# Fitting an antibody to a charged surface on a LytTR domain

A surface that mixes positive and negative charges is a difficult chemical problem for a binder, because a side chain that complements one residue may repel its neighbor. Here the target is a LytTR family transcriptional regulator DNA-binding domain-containing protein from Pseudomonas, and the binder is an antibody Fv. All structures and binding effects below are model predictions, and experiments might show otherwise.

Target: MKRTTVKALYRGKPVVWPVEQITHFQHADKYTVAHHIDGRELRLTDTIKVLADEFCRQFLLVNRGVLVARARIRQVMHAPERIEGAVYLEGVDNPLPCSRSRMPVVKDFLRCSA

Starting design: VH: EVQLVESGGGLIQPGGSLRLSCVVSGFTSYGFPLSWIRQAPGKGLEWVSVILDSRNIHYADSVKGRFTISRDSSQNTLYLQMNSLRAEDTAVYYCARFRASESAWGQGTLVTVSS VL: DIQMTQSPSPLSASVGDRVTITCQASQDIDVNLNWYQQKPGKAPKLLIHDADNLQAGVPSRFSGSGSGTDFTFTISSLQPEDIATYYCQQYNNGVYTFGGGTKVEIK

Structure prediction before any mutation:
Amino acid sequence: MKRTTVKALYRGKPVVWPVEQITHFQHADKYTVAHHIDGRELRLTDTIKVLADEFCRQFLLVNRGVLVARARIRQVMHAPERIEGAVYLEGVDNPLPCSRSRMPVVKDFLRCSA
Amino acid sequence: EVQLVESGGGLIQPGGSLRLSCVVSGFTSYGFPLSWIRQAPGKGLEWVSVILDSRNIHYADSVKGRFTISRDSSQNTLYLQMNSLRAEDTAVYYCARFRASESAWGQGTLVTVSS
Amino acid sequence: DIQMTQSPSPLSASVGDRVTITCQASQDIDVNLNWYQQKPGKAPKLLIHDADNLQAGVPSRFSGSGSGTDFTFTISSLQPEDIATYYCQQYNNGVYTFGGGTKVEIK
Repeated sequence: MKRTTVKALYRGKPVVWPVEQITHFQHADKYTVAHHIDGRELRLTDTIKVLADEFCRQFLLVNRGVLVARARIRQVMHAPERIEGAVYLEGVDNPLPCSRSRMPVVKDFLRCSA
Repeated sequence: EVQLVESGGGLIQPGGSLRLSCVVSGFTSYGFPLSWIRQAPGKGLEWVSVILDSRNIHYADSVKGRFTISRDSSQNTLYLQMNSLRAEDTAVYYCARFRASESAWGQGTLVTVSS
Repeated sequence: DIQMTQSPSPLSASVGDRVTITCQASQDIDVNLNWYQQKPGKAPKLLIHDADNLQAGVPSRFSGSGSGTDFTFTISSLQPEDIATYYCQQYNNGVYTFGGGTKVEIK
């Protein structure tokens, strides 16, 4: 298994987060943001692509720039008036966008993990 | 905006049981973390329990084995089952949600454990 | 559990005084510490998060500092409306423990 933590600087100091406490990674502007279960955010230099490859067993790519913890996925829905679906995660207040092309993968994951 | 409303407090004899409820709104039914905090009359704040996520539940040593935190996501309700109550459990019990830059508290519900 | 030792308790000061409250954690908690103000009959109010970040709408006379195990909360010029009990709270390890509180009173 490769690394089990992510490291970055926060206010000039090194910070190390266990991957199992990260709910999702999301591209924001020119950075990848790691989101902690307790609402903290950490800006990373890693790309979503690199993270998706490295943590493919633990995280699932649900949209361009949105990588979510597999173990935290609870529901996926599509409102008729929206272009994209929504993924509901344990520990995330608002749903995250899930692309139409990735909806079947997420639905299959939920069915197999039930 | 996150809102929390506690209920279920009251007067109970030592050794008794009581279940507190906290109705939560302002985020999805899968939102975490959620906590119980108590404050004895004239005393300081004491955390009681947290459900950090579905696999991470923690209790203060003073209540471990007697209290059980749980959540019913279909009713968006947090529970605290309190068994084997003692006089020192007398307090106002708060339901709370703590995130790094945010803190939400209920109004509290009074539990009195007395003969 | 991580122990939070808060001092002084209680504290009396005059209007205009600089008030300093400290918290010491039993182990390294990085900057994972909040400061709360609680007035009688009210739920606590978050003033400072992550050791030194002031919440929106909180007067600039309030400040915090520290990392690791030693943290400081300061009121630069005590006002009558600042009479309250102040608590530190750690959240480093998924457990949210509070200091014992400091009741601030006016002489």

Binder residues carry the prefix H: (heavy chain) or L: (light chain), and target residues have none. Numbering is sequential along each chain and follows no antibody scheme.

## Design 1: H:R99→Q

The predicted consequence of H:R99→Q for complex formation is a loss. In CDR-H3, the arginine lies against D38 and G39 and forms a salt bridge with D93. With glutamine, the binder has no reliable placement, plausibly because a shorter, neutral side chain cannot supply that charge pairing.

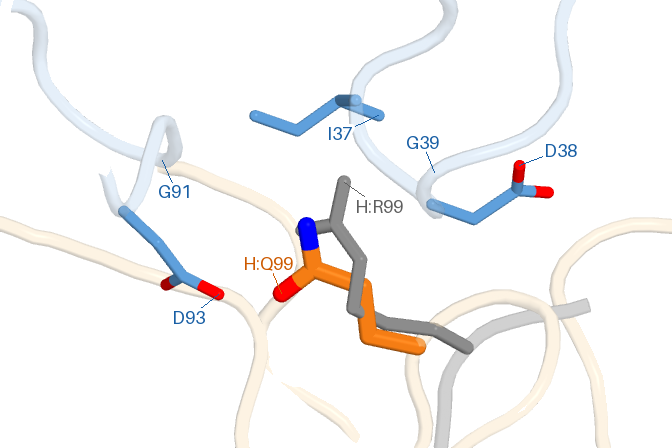
H:R99→Q near I37, D38, G39, G91 and D93, with the old side chain gray, the new one orange and target residues blue. Throughout, dashed lines are the polar contacts of just the one model drawn; the text follows the consensus of the predictions, so the two can differ.

## Design 2: L:N32→E

Bearing L:N32→E, the binder is predicted to bind less strongly. The CDR-L1 asparagine hydrogen-bonds to R40. Glutamate could in principle pair with that arginine, yet no dependable binding mode emerges. Its extra length or charge may fit poorly here.

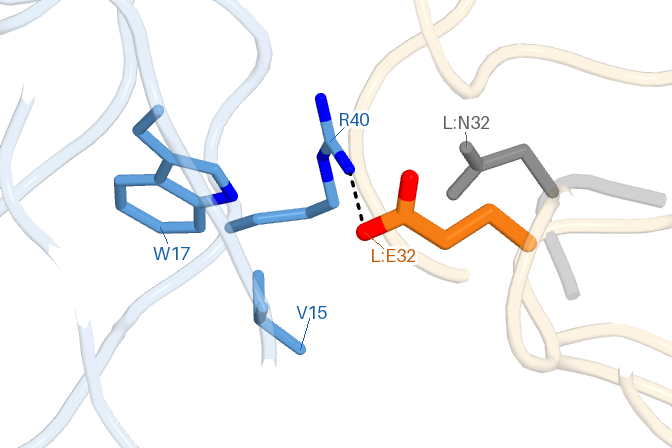
L:N32→E near V15, W17 and R40.

## Design 3: H:L52→I

If the binder acquires H:L52→I, the complex is expected to be less stable. This CDR-H2 leucine rests against I37, whereas the isoleucine variant has no well-defined position on the target. Both residues are hydrophobic and equal in size, which suggests that shape matters.

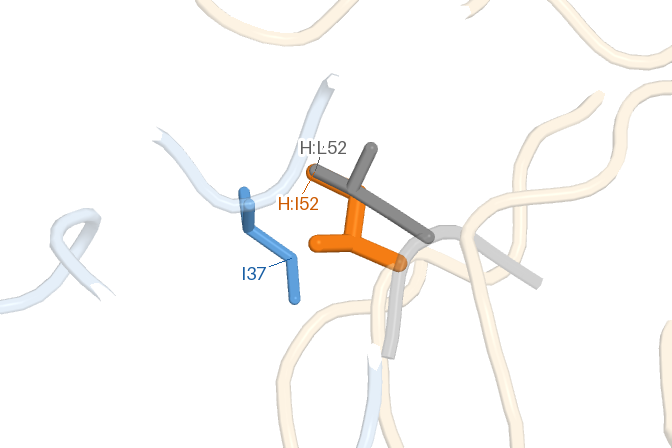
H:L52→I near I37.

## Design 4: H:Y30→D, L:N32→S and L:N53→D

Together, H:Y30→D, L:N32→S and L:N53→D bring a predicted loss in binding. In CDR-H1, H:Y30 packs against R74 and makes a backbone hydrogen bond with G91. L:N32 bonds to R40, and L:N53 in CDR-L2 grazes R11. Although two new acids replace residues near arginines, the complex becomes uncertain, and no single replacement can be blamed.

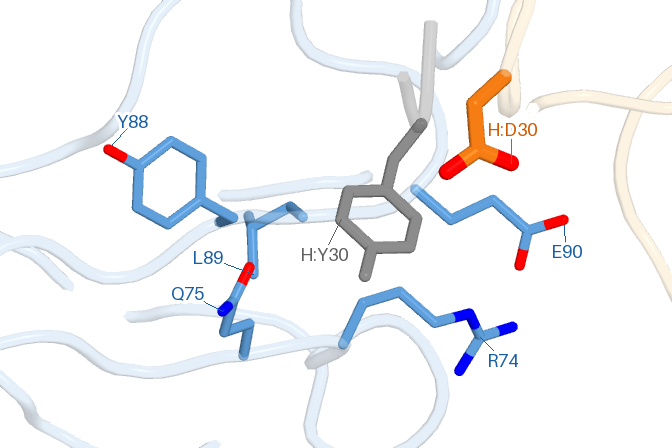
H:Y30→D near R74, Q75, Y88, L89 and E90.

## Design 5: H:T28→I, H:F32→Y and L:N53→T

Carrying H:T28→I, H:F32→Y and L:N53→T, the binder has weaker predicted affinity. Beforehand, H:F32 in CDR-H1 leans on E90, while H:T28 and L:N53 only brush D93 and R11, respectively. Afterward the binder cannot be placed with confidence, and the three effects cannot be separated.

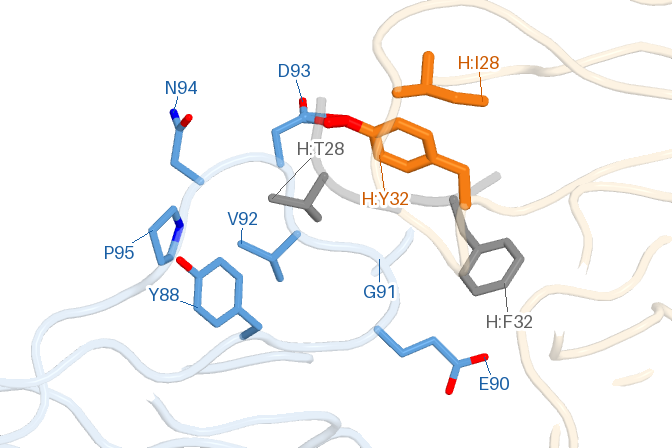
H:F32→Y and H:T28→I near Y88, E90, G91, V92 and D93.

## Design 6: L:Y91→K

With L:Y91→K, the complex is expected to be less stable. The CDR-L3 tyrosine lies against R40, and the lysine variant finds no convincing orientation. Aromatic rings make good partners for arginine, whereas lysine probably sets one positive charge against another.

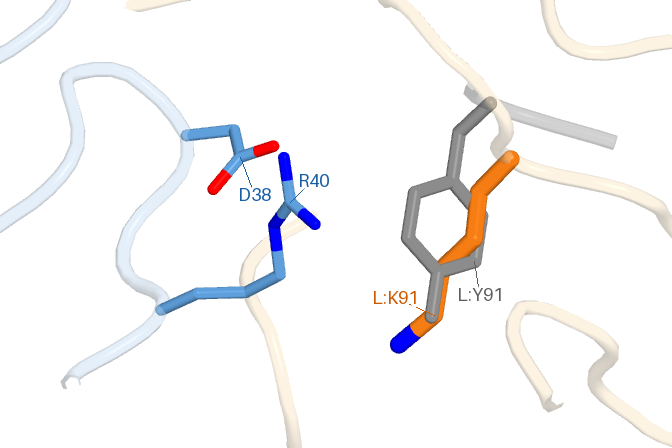
L:Y91→K near D38 and R40.

## Design 7: H:Y30→P

For H:Y30→P, the computed effect on binding is a loss. The tyrosine's contacts with R74 and G91 give way to an unresolved complex. Proline lacks both an aromatic ring and a backbone NH, and it constrains the loop, so packing and hydrogen bonding could both suffer.

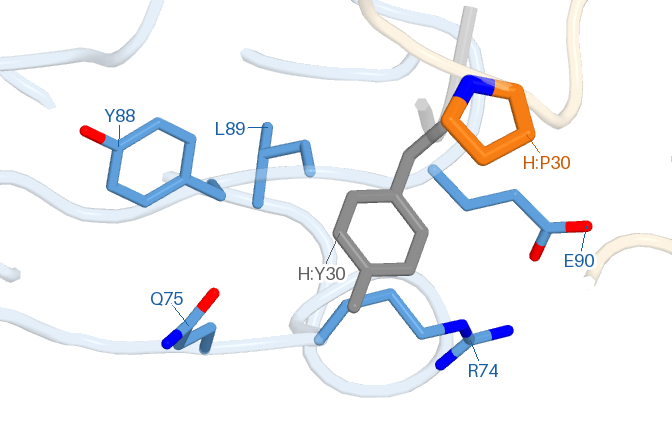
H:Y30→P near R74, Q75, Y88, L89 and E90.

## Design 8: H:N56→T

Bearing H:N56→T, the binder is predicted to bind more strongly. Neither residue at this CDR-H2 position touches the target consistently. Elsewhere, H:T28 gains a hydrogen bond to the D93 backbone, and H:L52 eases away from I37. The effect may be indirect, as the contacts do not clearly explain it. This is now the best design so far, and later designs keep the threonine.

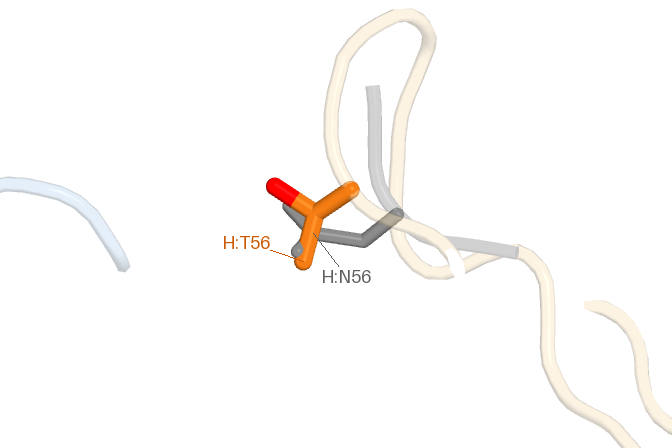
H:N56→T, with no target residue close enough to be drawn.

## Design 9: H:L52→G

If the binder takes on H:L52→G, the complex is expected to be much less stable. The leucine now only skims I37, yet removing its side chain leaves no reliable binding mode. It may also support CDR-H2, which glycine would make more flexible.

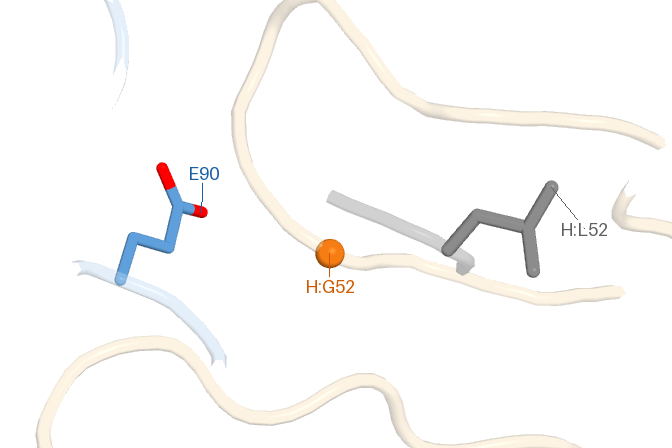
H:L52→G near E90.

## Design 10: H:R97→D

The predicted consequence of H:R97→D is a large loss. This CDR-H3 arginine forms the other salt bridge to D93. Aspartate reverses the charge, presumably turning attraction into repulsion, and the binder no longer settles on the target.

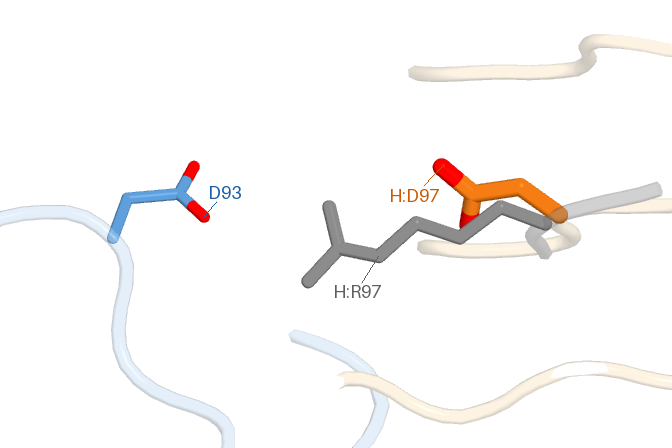
H:R97→D near D93.

## Design 11: H:L52→I

Carrying H:L52→I, this time alongside H:T56, the binder is predicted to bind far less strongly. Again its placement is uncertain. The leucine's light touch on I37 hardly explains this, but isoleucine branches next to the backbone and may distort the loop.

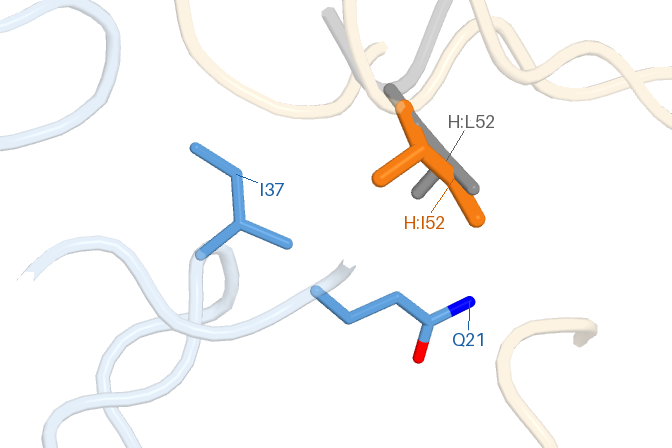
H:L52→I near Q21 and I37.

## Design 12: L:V31→Y

With L:V31→Y, the complex is expected to be much more stable. The CDR-L1 valine contacts Y10, while the tyrosine reaches R11 and K13. Its broad ring probably suits their long, positively charged side chains. L:D50 also gains packing against Y10 and a salt bridge with R11, although the H:T28 hydrogen bond disappears. This becomes the best design so far.

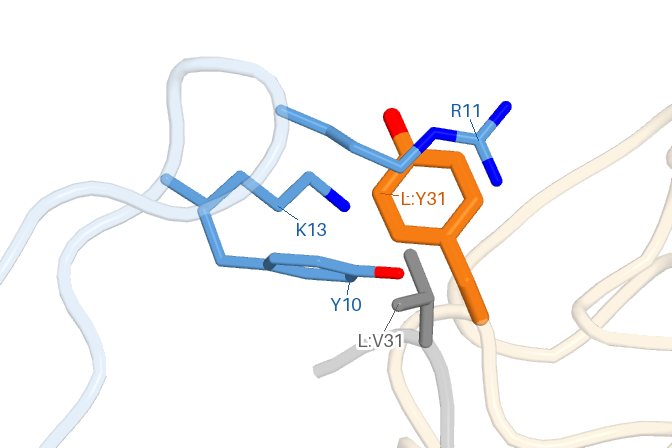
L:V31→Y near Y10, R11 and K13.

## Design 13: H:Y30→W

For H:Y30→W, the prediction is essentially no difference in binding. Tryptophan preserves the tyrosine's current packing against R74 and Y88 and its backbone bond with G91. It also reaches Q75, and L:N32 settles against R40. Either ring appears to serve, and the best design so far keeps tyrosine.

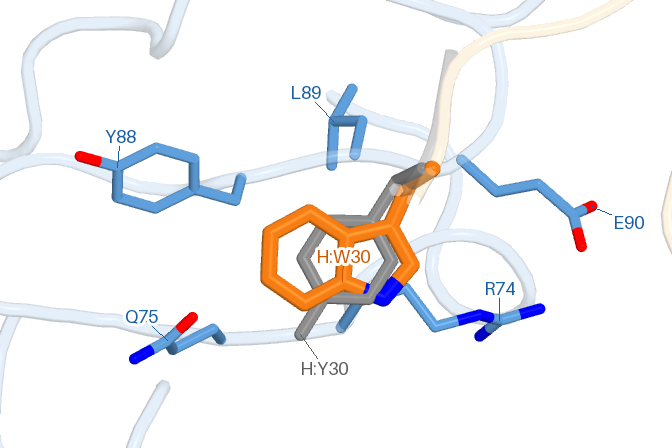
H:Y30→W near R74, Q75, Y88, L89 and E90.

## Design 14: L:Y91→E

Bearing L:Y91→E, the binder has far weaker predicted affinity. The packing against R40 is lost, and the glutamate sits near the similarly charged D38. L:D50 loses its Y10 packing and R11 salt bridge, though H:E102 is no longer close to D93. Taken with design 6, this suggests that a site flanked by opposite charges suits a neutral ring better than either charge.

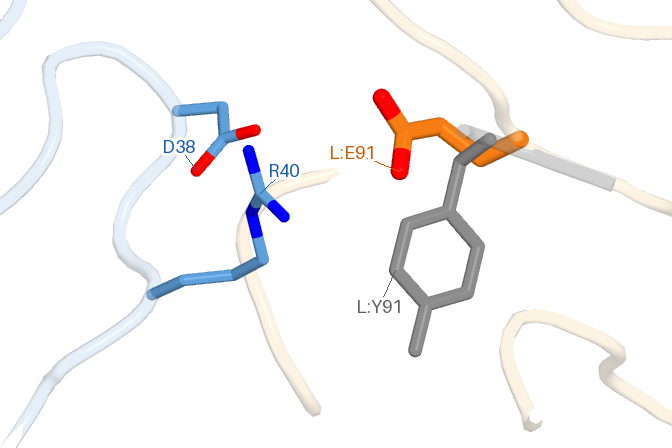
L:Y91→E near D38 and R40.

## Design 15: H:T28→L, H:F32→Y and L:D30→G

If the binder acquires H:T28→L, H:F32→Y and L:D30→G, the complex is expected to be more stable. H:L28 grazes only D93, where threonine also brushed Y88 and V92. H:Y32 retains the packing against E90. L:G30 lightly touches K13, whereas the aspartate had no lasting contact. The framework residue L:S67 now packs against K13, while H:R55 approaches the like charge of R72.

No single replacement can take the credit, and H:F32→Y was also part of the weaker design 5. All three carry forward in the best design so far.

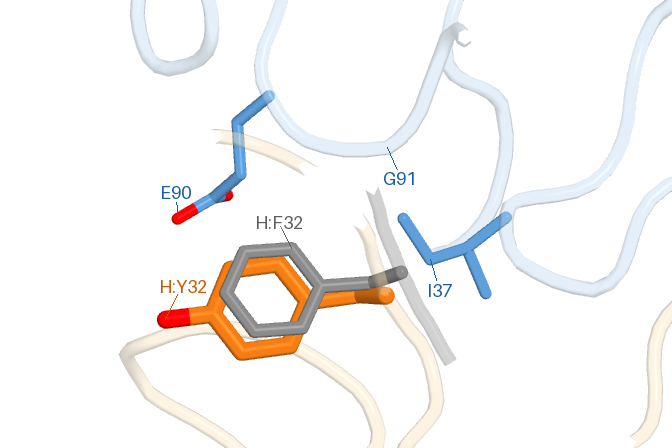
H:F32→Y near I37, E90 and G91.

## Design 16: L:N92→Q

The computed effect of L:N92→Q on binding is a large loss. The CDR-L3 asparagine scarcely reaches R40, while glutamine brings a backbone hydrogen bond with it, and H:P33 gains contact with I37. However, three packing contacts vanish: H:Y30 with Y88, H:Y32 with E90, and H:D53 with I37. The longer side chain may shift the whole binder, at a cost that outweighs the new bond.

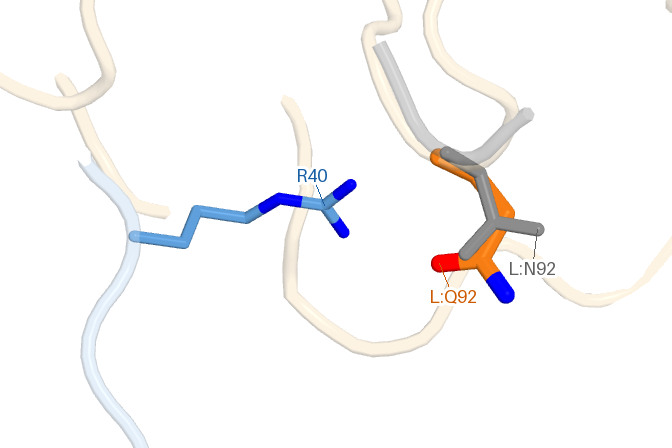
L:N92→Q near R40.

## What this target asks of a binder

The best overall is design 15, which carries H:T28→L, H:F32→Y, H:N56→T, L:D30→G and L:V31→Y. Its interface is modeled with confidence, and its predicted binding is far stronger than that of the starting design.

Final design: VH: EVQLVESGGGLIQPGGSLRLSCVVSGFLSYGYPLSWIRQAPGKGLEWVSVILDSRTIHYADSVKGRFTISRDSSQNTLYLQMNSLRAEDTAVYYCARFRASESAWGQGTLVTVSS VL: DIQMTQSPSPLSASVGDRVTITCQASQDIGYNLNWYQQKPGKAPKLLIHDADNLQAGVPSRFSGSGSGTDFTFTISSLQPEDIATYYCQQYNNGVYTFGGGTKVEIK

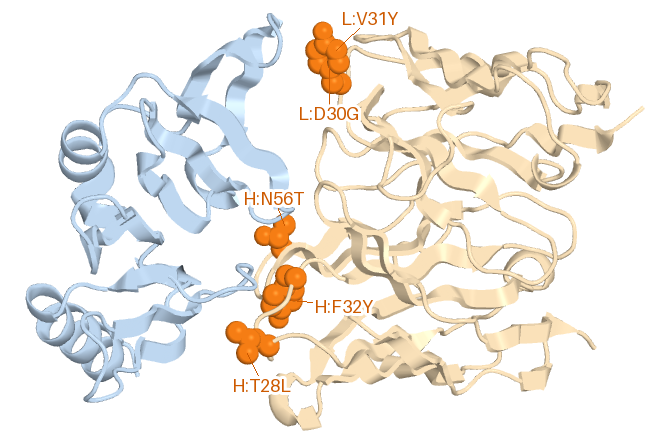
The final complex, with the target pale blue, the binder pale orange and side chains that differ from the start as orange spheres.

The predictions favor arginines at H:97 and H:99 to pair with D93. They favor aromatic rings against the target's basic residues: tyrosine at L:31 for R11 and K13, tyrosine at L:91 for R40, and tyrosine or tryptophan at H:30 for R74. Leucine is preferred at H:52, beside I37, as are asparagine at L:32 and L:92 and threonine at H:56.

The modeled interface also uses salt bridges from L:D50 and L:D52 to R11 and from H:D53 to R72, along with hydrogen bonds from H:S54 to E90 and H:A100 to D38. These positions remain untested by replacement.

The predictions argue against removing either positive charge facing D93, placing a charge at L:91, introducing proline at H:30, or substituting glycine or isoleucine at H:52. Near R40, they disfavor the longer glutamate at L:32 and glutamine at L:92, even where a charge pair or an extra hydrogen bond looks attractive.